The difficulty of this site is that charge and grease lie side by side. The target is the PqqD family protein of the HPr-rel-A system from Plasticicumulans lactativorans, and the surface in question combines an acidic stretch (Asp74, Glu75, Glu80) with a helix face lined by Leu83, Leu84, Phe88 and Leu91. Arg87 sits among those hydrophobic residues, and a strand carrying His38, Ala39 and Leu40 runs alongside. A binder has to satisfy the acids without burying unpaired charge, and cover the leucines without crowding them. All structures and binding outcomes described here were computed; none was measured at the bench.

Target sequence: MVATSARGCWRINPTCILHWRHWDEGYVLFDAASGLTHALNVIGAVCLETLAAGSRDEAELAAAVRHELDLGPDELSAGELHLLLARFDELGLAEPVSA

The binder was a nanobody, numbered sequentially along the chain shown. At the start, its framework residue Arg45 formed a salt bridge with target Asp74, and Lys96 in CDR3 formed one with target Glu80. Further along CDR3, Leu104, Phe105 and Phe106 covered the hydrophobic side. Each mutant was compared with the parent, meaning the best design so far.

Starting nanobody: QVQLQESGGGLVQPGGSLRLSCAASGSDFDDNVQGWYRQTPGNQRELVATIGGKRSTEYADSLKGRFTISRENAENTVYLQMNSLKPEDTAIYYCKYVDPEDNLFFTSYWGQGTQVTVSS

This is the structural model for those sequences.
Amino acid sequence: MVATSARGCWRINPTCILHWRHWDEGYVLFDAASGLTHALNVIGAVCLETLAAGSRDEAELAAAVRHELDLGPDELSAGELHLLLARFDELGLAEPVSA
Amino acid sequence: QVQLQESGGGLVQPGGSLRLSCAASGSDFDDNVQGWYRQTPGNQRELVATIGGKRSTEYADSLKGRFTISRENAENTVYLQMNSLKPEDTAIYYCKYVDPEDNLFFTSYWGQGTQVTVSS
């Protein structure tokens, strides 16, 4: 990963073909391009939906997710969001925007 | 299951220093975010500092320069060095450990808290 500022910009992976299903405890996401299925909690789902609407830097993304879910000050740190984004990158769901 | 052991709290005079530690055990994941939060009576817990697996750090703006979070090289132990302590730093300090799980469910673990009291 090219080391930009500590909280770089992210986008949904443009090669994904994503299909969503909601069930009681969370969301199931099928990526038709990879053939893989992913289970997400509501924070992960809102994060990906926010990115699907446009690329965001991590601060903008954190603010949007915290607002949408009415999160308290101990519920989503910048480091925790970055960990989630890194996992999305590993799974081919999201990627940093190159400088 | 992750178990957290906090230590290092106590009574200190204004201007003094304390070093909190939080040892995490029972983890079988390489990635994590660990951090310190604090809470005064009647208020929500608030961020103090976090440190990620890439040694990325985050601090509450008001605490920058006085508090330093660090992590031991070979272990899941984080430290909070608190310098120039003020009475308003009096709080219960909680360690938080966030561990990724398969399928993007993250689990958060909290310590029992350690009291820091800054009083003359």
């Amino acid at each position: 990963m090219v080391a930009t500022s500590a909280r770089g910009c992210w986008r949904i992976n443009p090669t994904c073909i994503l299909h969503w299903r909601h069930w009681d405890e969370g969301y199931v996401l099928f990526d038709a391009a990879s053939g893989l299925t992913h289970a997400l909690n509501v924070i992960g789902a809102v994060c990906l939906e926010t990115l699907a609407a446009g690329s965001r830097d991590e601060a903008e993304l954190a603010a949007a997710v915290r607002h949408e879910l009415d999160l308290g000050p101990d519920e989503l740190s910048a480091g925790e969001l970055h960990l989630l984004l890194a996992r999305f990158d590993e799974l081919g769901l999201a990627e940093p925007v190159s400088a | 299951q992750v178990q957290l052991q906090e230590s290092g709290g106590g009574l200190v005079q204004p201007g003094g220093s304390l070093r909190l530690s939080c040892a995490a055990s029972g983890s079988d994941f390489d990635d994590n975010v660990q951090g310190w939060y604090r809470q005064t009576p009647g208020n929500q817990r608030e961020l103090v500092a976090t440190i990620g697996g890439k040694r990325s750090t985050e601090y509450a703006d008001s605490l920058k320069g006085r508090f330093t979070i660090s992590r031991e090289n070979a272990e899941n132990t984080v430290y909070l060095q608190m310098n120039s302590l003020k009475p308003e730093d009096t709080a219960i300090y909680y360690c938080k450990y966030v561990d990724p799980e398969d399928n993007l469910f993250f689990t958060s673990y909290w310590g029992q808290g350690t009291q820091v009291t800054v009083s003359s």

The first mutant carried the substitution Val98 to Thr. Val98, in CDR3, packed against target Glu80, an aliphatic side chain facing an acid. The mutant was more likely to bind than the parent, by the model, and Thr98 was carried forward. Thr98 kept the packing on Glu80 and added a hydrogen bond to it. The likely reason is that a hydroxyl gives the carboxylate a polar partner that valine lacks, at almost no cost in size.

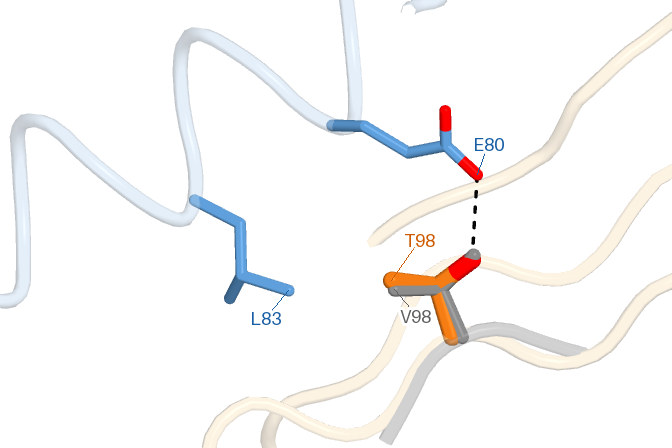
Val98 to Thr, with the old side chain in gray, the new one in orange and target residues Glu80 and Leu83 in blue. Throughout, dashed lines are the polar contacts of just the one model drawn; the text goes by what most predictions agree on, which may be fewer bonds.

Next came Thr98 to Ile at the same position, where Thr98 was now hydrogen-bonded to Glu80 and packed against it. Predicted affinity was far lower, and the parent kept its threonine. The model gave no reliable placement for this mutant, so its contacts are unknown. Isoleucine cannot hydrogen-bond to the acid, which probably counted against it; valine could not either, though, so this alone does not account for so large a drop.

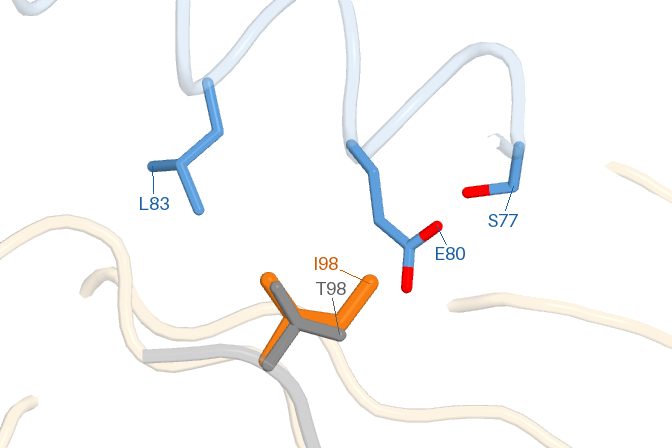
Thr98 to Ile, laid onto the earlier design's pose, with target residues Ser77, Glu80 and Leu83.

Two CDR3 substitutions were then made together: Asp99 to Ser and Phe106 to Leu. Asp99 had no steady contact with the target, while Phe106 packed on Glu80. The double mutant was predicted to bind better, and both changes entered the parent. Leu106 packed on Leu83 and Leu84 as well as Glu80, while Ser99 made only a marginal contact with Leu83. An aliphatic side chain among leucines is a plausible source of the gain, but the pair was not separated, so losing the negative charge at 99 may have mattered too.

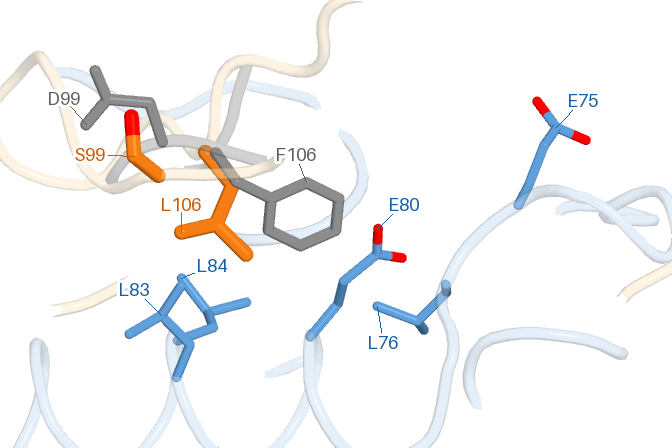
Phe106 to Leu and Asp99 to Ser, near target residues Glu75, Leu76, Glu80, Leu83 and Leu84.

Another double mutant combined Thr98 to Arg with Leu104 to Phe. Thr98 held its hydrogen bond to Glu80; Leu104, deeper in the hydrophobic part, packed on His38, Leu40, Arg87, Phe88 and Leu91. Computed binding went down sharply, and neither change was kept. Arginine might have been expected to suit an acidic neighbor, but the model found no dependable pose, so there are no contacts to explain the loss or to divide it between the two substitutions.

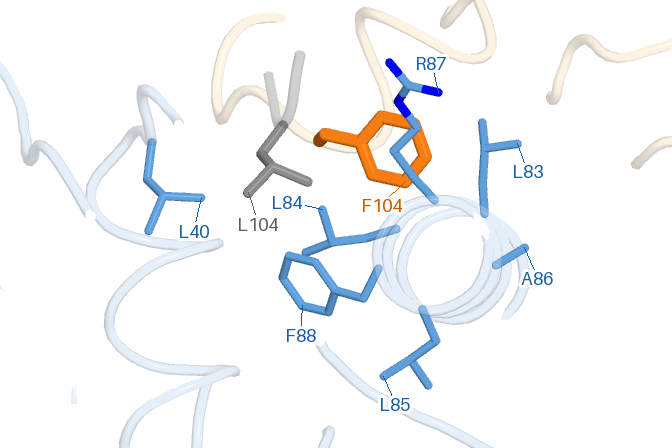
Leu104 to Phe, laid onto the earlier design's pose, among target residues Leu40, Leu83, Leu84, Leu85, Ala86, Arg87 and Phe88.

In CDR1, Val33 to Arg replaced a small hydrophobic residue that packed on Gly79, Glu80 and Leu83. The predicted effect was negative, and Val33 stayed. Arg33 packed on the same three target residues. Elsewhere, the side chain of Glu58 gained hydrogen bonds to Ser77 and to the backbone of Gly79, and Lys96 packed on Glu80. On contacts alone the mutant looks no poorer, so the list does not explain the result; one possibility is the cost of placing a long, charged side chain partly against leucine.

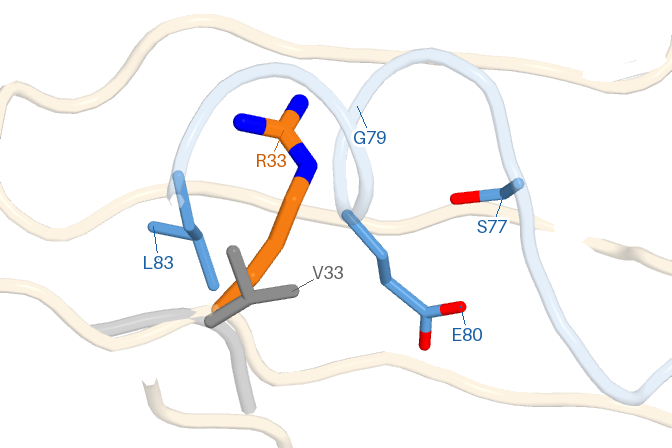
Val33 to Arg, with target residues Ser77, Gly79, Glu80 and Leu83.

The substitution Leu106 to His tested a polar ring where Leu106 packed on Glu80, Leu83 and Leu84. This mutant was less likely to bind, by the model, so leucine remained in the parent. His106 touched only Glu80, having lost both leucines. Its neighbors rearranged: Phe105 gained packing on Leu84, Arg87 and Phe88, while Leu104 lost Leu40, Arg87 and Phe88. Histidine is more polar than leucine, which probably makes it a poorer match for this greasy patch.

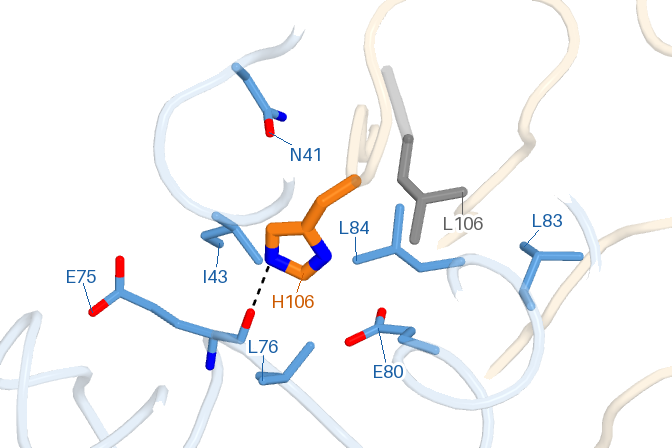
Leu106 to His, near target residues Asn41, Ile43, Glu75, Leu76, Glu80, Leu83 and Leu84.

With Asn103 to Glu, the substitution fell on a CDR3 residue whose backbone hydrogen-bonded to target Arg87. Predicted affinity was essentially unchanged, and the parent was retained. Glu103 hydrogen-bonded to His38 and packed on Leu91, while the backbone bond to Arg87 was no longer seen. One polar interaction appears to have been traded for another, which would fit the level result.

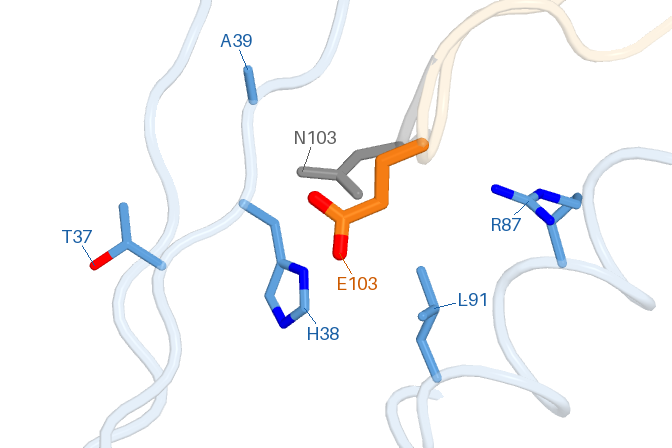
Asn103 to Glu, with target residues Thr37, His38, Ala39, Arg87 and Leu91.

Asp31 to Leu changed a CDR1 residue that packed on target Leu83. Although leucine beside leucine sounds attractive, the mutant was predicted to bind worse, and Asp31 stayed in place. Leu31 made only a fleeting contact with Leu83. Its greasy surface therefore seems to have been left largely unused, which may be part of the reason.

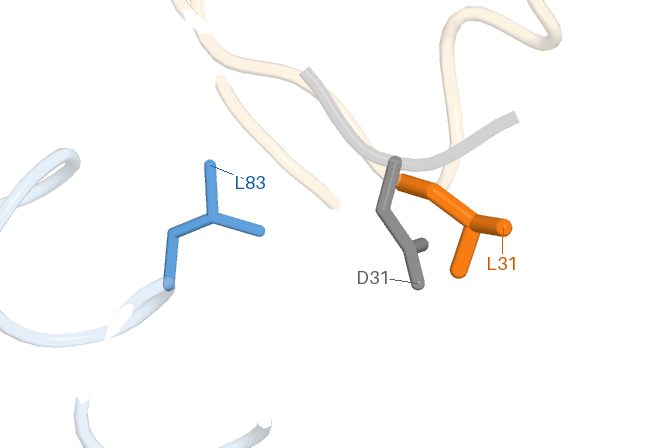
Asp31 to Leu, beside target residue Leu83.

Methionine was introduced at two positions at once, Glu58 to Met in CDR2 and Leu104 to Met in CDR3. The side chain of Glu58 hydrogen-bonded to the backbone of Ala78 and packed on that residue; Leu104 packed on His38, Leu40, Arg87, Phe88 and Leu91. Computed binding fell a long way, and the parent was unchanged. Met58 still packed on Ala78 but cannot replace the hydrogen bond made by the glutamate carboxylate. Met104 reached Leu93 but lost Arg87 and Phe88. Either loss could have contributed, and the double mutant cannot say which weighed more.

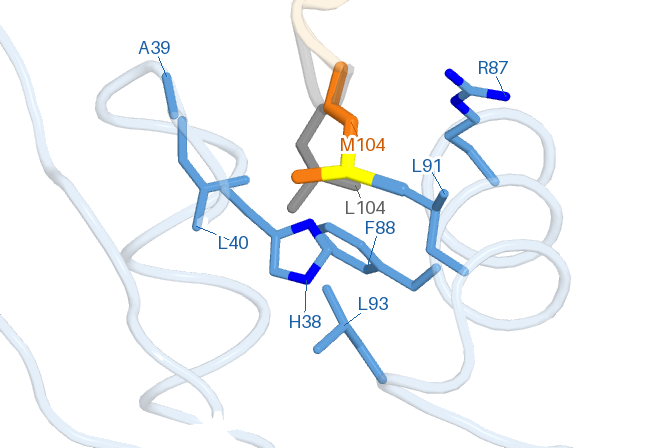
Leu104 to Met, among target residues His38, Ala39, Leu40, Arg87, Phe88, Leu91 and Leu93.

Ser99 to Pro then altered a residue that only grazed Leu83. By the model, this mutant was less likely to bind, and Ser99 was kept. Pro99 made the same slight contact, but the loop around it changed: Pro100 and Leu106 both lost their packing on Leu83, while the backbone of Phe105 gained a hydrogen bond to Asn41. Proline restricts the backbone, so the substitution probably acted through the shape of the loop and not through its own side chain.

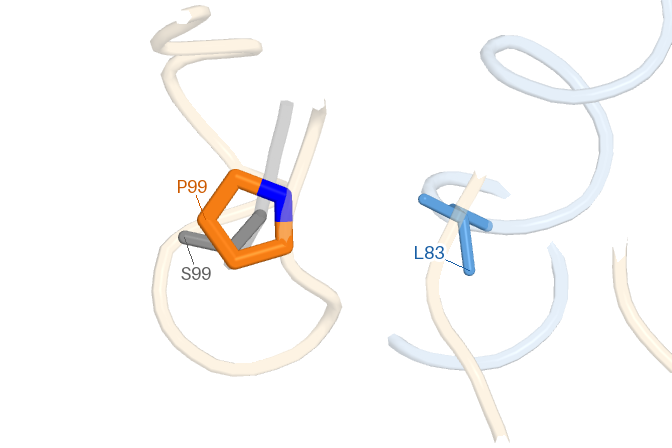
Ser99 to Pro, near target residue Leu83.

Position 106 was changed again, this time Leu106 to Tyr. The parent leucine packed on Glu80, Leu83 and Leu84. The outcome was a lower predicted affinity, and leucine was retained. Tyr106 made no steady contact with the target at all. It is bulkier than leucine and carries a polar hydroxyl, and probably did not fit the space that leucine had filled.

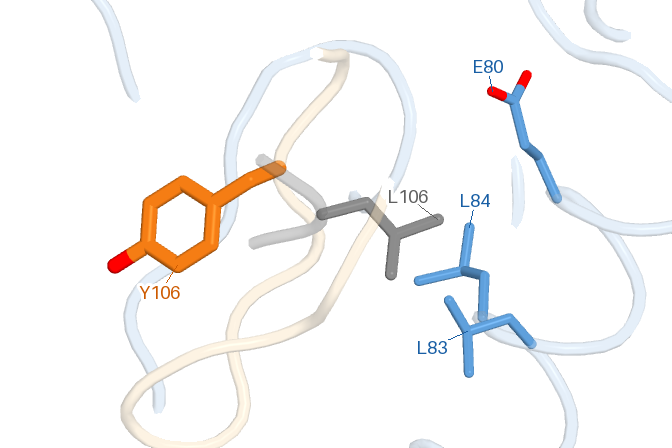
Leu106 to Tyr, near target residues Glu80, Leu83 and Leu84.

Leu104 to Phe was next made on its own, replacing the side chain that packed on His38, Leu40, Arg87, Phe88 and Leu91. The predicted effect was negative, and the parent kept Leu104. Phe104 still packed on His38, Leu40 and Leu91 but lost Arg87 and Phe88. A larger, flatter ring seems to have used this pocket less fully than the compact leucine did.

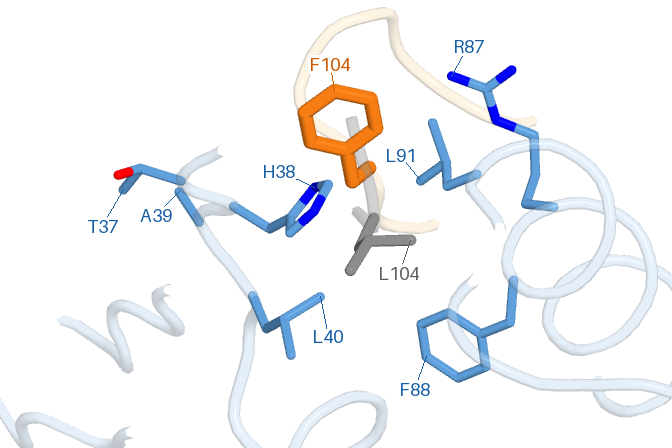
Leu104 to Phe, among target residues Thr37, His38, Ala39, Leu40, Arg87, Phe88 and Leu91.

The same leucine, with the same five partners, was then replaced by a charged residue, Leu104 to Arg. Computed binding neither rose nor fell appreciably, and the parent was kept. That is puzzling, because Arg104 only skimmed Ala39 and Leu40, and Phe105 lost its packing on those two residues. The one gain was Asn103 packing on Arg87. These contacts do not explain why the prediction held up.

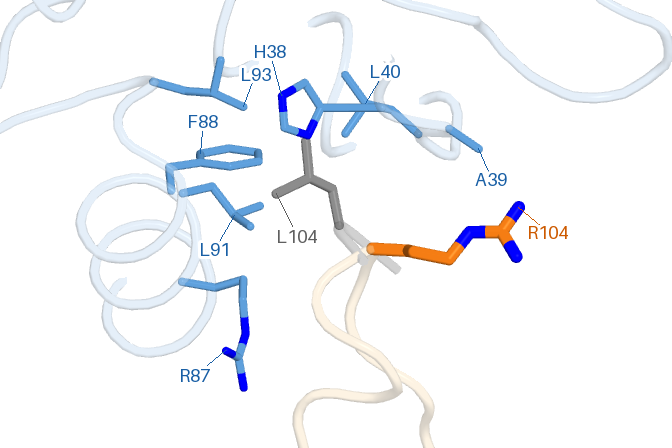
Leu104 to Arg, with target residues His38, Ala39, Leu40, Arg87, Phe88, Leu91 and Leu93.

A further double mutant carried Phe105 to Pro and Leu106 to Trp. Phe105 packed on Ala39 and Leu40, and Leu106 on Glu80, Leu83 and Leu84. The pair was predicted to bind worse than the parent, and neither change was adopted. Pro105 packed on Asn41 and Leu84, Trp106 on Ile43, Leu76 and Leu84, and the backbone of Glu101 gained a hydrogen bond to Arg87. The new contacts did not make up for the old ones; a rigid proline next to a very bulky ring may have displaced this part of the loop, though the two effects cannot be told apart.

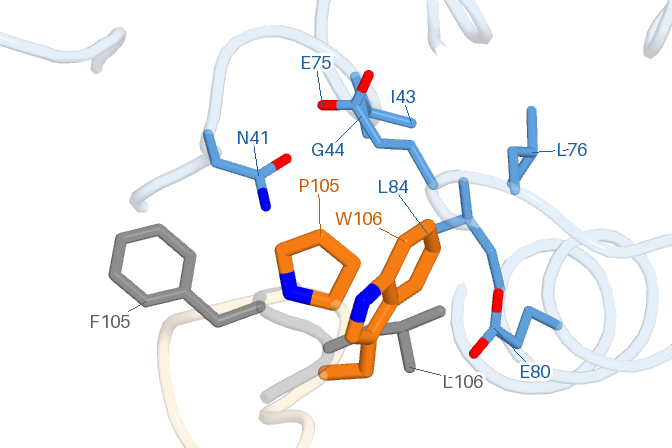
Leu106 to Trp and Phe105 to Pro, near target residues Asn41, Ile43, Gly44, Glu75, Leu76, Glu80 and Leu84.

Leu104 to Phe also appeared alongside Phe105 to Arg. In the parent, Leu104 had its five partners and Phe105 packed on Ala39 and Leu40. The model placed this mutant level with the parent, which was not replaced. Phe104 kept all five of the leucine's partners and added Leu93, whereas Arg105 only brushed Asn41. The fuller packing at 104 may have offset what was lost at 105.

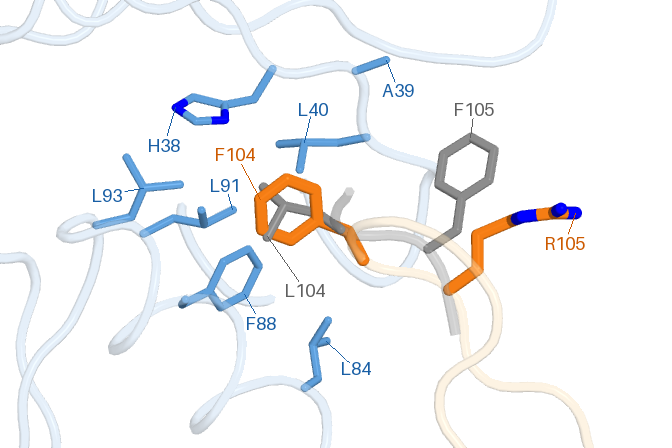
Leu104 to Phe and Phe105 to Arg, among target residues His38, Ala39, Leu40, Leu84, Phe88, Leu91 and Leu93.

On the acidic side, Lys96 to Phe replaced a CDR3 side chain that hydrogen-bonded to the backbone of Asp74 and formed a salt bridge with Glu80. The mutant was far less likely to bind, by the model, and Lys96 stayed. No trustworthy pose emerged, so the new contacts cannot be described. Phenylalanine has no charge to offer Glu80, and the loss of that pairing is the likeliest reason.

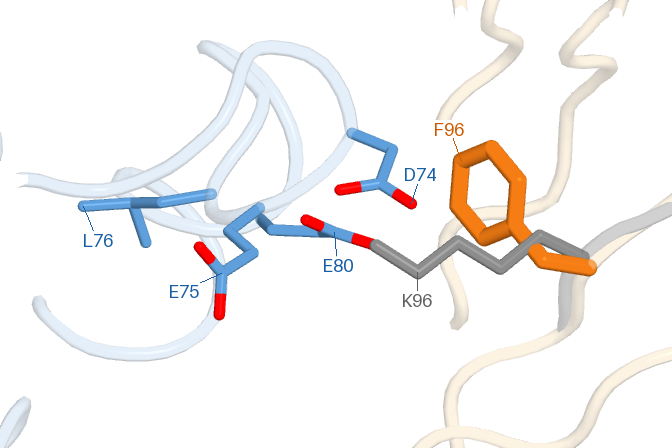
Lys96 to Phe, laid onto the earlier design's pose, with target residues Asp74, Glu75, Leu76 and Glu80.

Pro100 to Phe enlarged a CDR3 residue that packed on Leu83 alone. Predicted affinity was higher, and Phe100 joined the parent. Phe100 packed on Leu83, Leu84 and Arg87. Nearby, Leu104 gained a backbone-to-backbone hydrogen bond with Ala39, and the backbone of Leu106 gained one to Asn41, while the Leu106 side chain gave up Glu80 and Leu84. The broad aromatic ring probably helped by covering more of the hydrophobic helix than proline could.

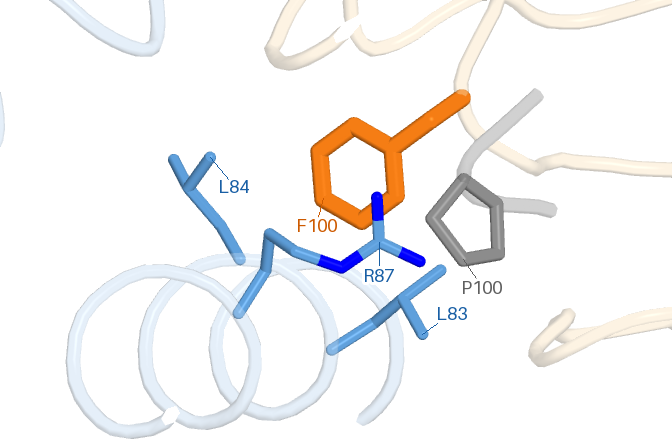
Pro100 to Phe, with target residues Leu83, Leu84 and Arg87.

Serine was then placed at two positions together, Asp31 to Ser and Phe100 to Ser. Asp31 now lay close to Glu90, a like charge, and Phe100 packed on Leu83, Leu84 and Arg87. Computed binding dropped steeply, and both parent residues remained. Ser31 grazed Leu83, and Ser100 packed only on Arg87. The backbone hydrogen bonds of Asn103 to Arg87, Leu104 to Ala39 and Leu106 to Asn41 all disappeared, though Leu106 packed on Glu80 and Leu84 again. Losing the large ring at 100 is a reasonable explanation, but the change at 31 was not tested separately.

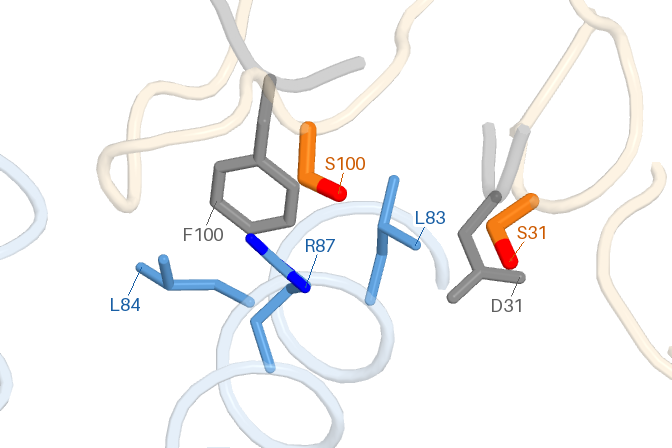
Phe100 to Ser and Asp31 to Ser, near target residues Leu83, Leu84 and Arg87.

Leu106 to Ile was combined with Ser108 to Asn. Leu106 packed on Leu83, with its backbone hydrogen-bonded to Asn41; Ser108 was only marginally in contact with Glu80. This pair was predicted to bind much worse, and the parent stood. Ile106 packed on Leu84 instead of Leu83, and the backbone bond to Asn41 was gone. Asn108 touched Glu80 as lightly as serine had. Isoleucine's branching near the backbone may fit less well here, although asparagine's share is unknown.

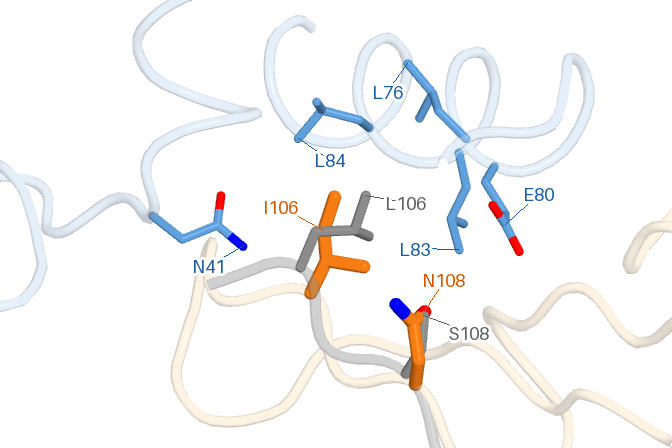
Leu106 to Ile and Ser108 to Asn, near target residues Asn41, Leu76, Glu80, Leu83 and Leu84.

The best design overall was therefore the parent that carried Thr98, Ser99, Phe100 and Leu106. The model ranked it far more likely to bind than the starting nanobody.

Best nanobody: QVQLQESGGGLVQPGGSLRLSCAASGSDFDDNVQGWYRQTPGNQRELVATIGGKRSTEYADSLKGRFTISRENAENTVYLQMNSLKPEDTAIYYCKYTSFEDNLFLTSYWGQGTQVTVSS

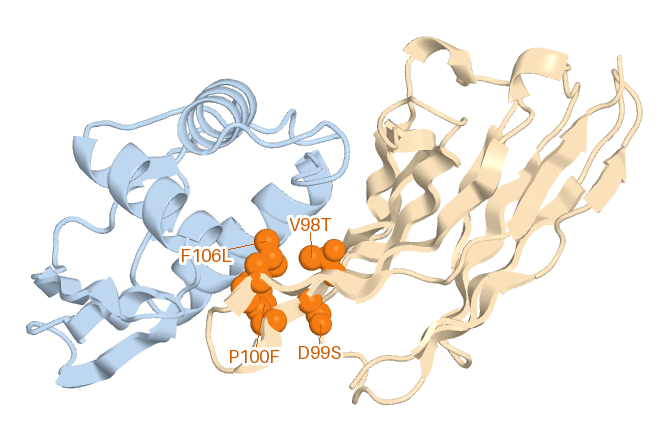
The whole complex, with the target in pale blue, the binder in pale orange and the side chains that differ from the start as orange spheres.

Taken together, the predictions favor a binder that treats the two halves of this site differently. Facing the acids, they favor a positive charge at 96, where lysine pairs with Glu80, and a small hydroxyl side chain at 98. Valine at 98 was predicted to be weaker and isoleucine much weaker; arginine there was tried only together with a change at 104. Arg45 pairs with Asp74 in the model, but was never varied.

Against the helix, the predictions favor a broad aromatic at 100 and leucine at 106. Histidine and tyrosine at 106 each lowered predicted affinity on their own, and isoleucine and tryptophan did so in pairs. Position 104 is less clear-cut: leucine packs well and phenylalanine alone was predicted to be worse, yet arginine came out level. Position 103 accepted either asparagine or glutamate.

Around the edges, the model preferred valine to arginine at 33, aspartate to leucine at 31 and serine to proline at 99. Glutamate at 58 looks useful for its hydrogen bond to the backbone of Ala78, though it was replaced only alongside a change at 104. What the predictions advise against is removing the charge at 96, putting a bulkier aliphatic side chain at 98, stiffening the loop with proline at 99, and placing polar or oversized rings at 106.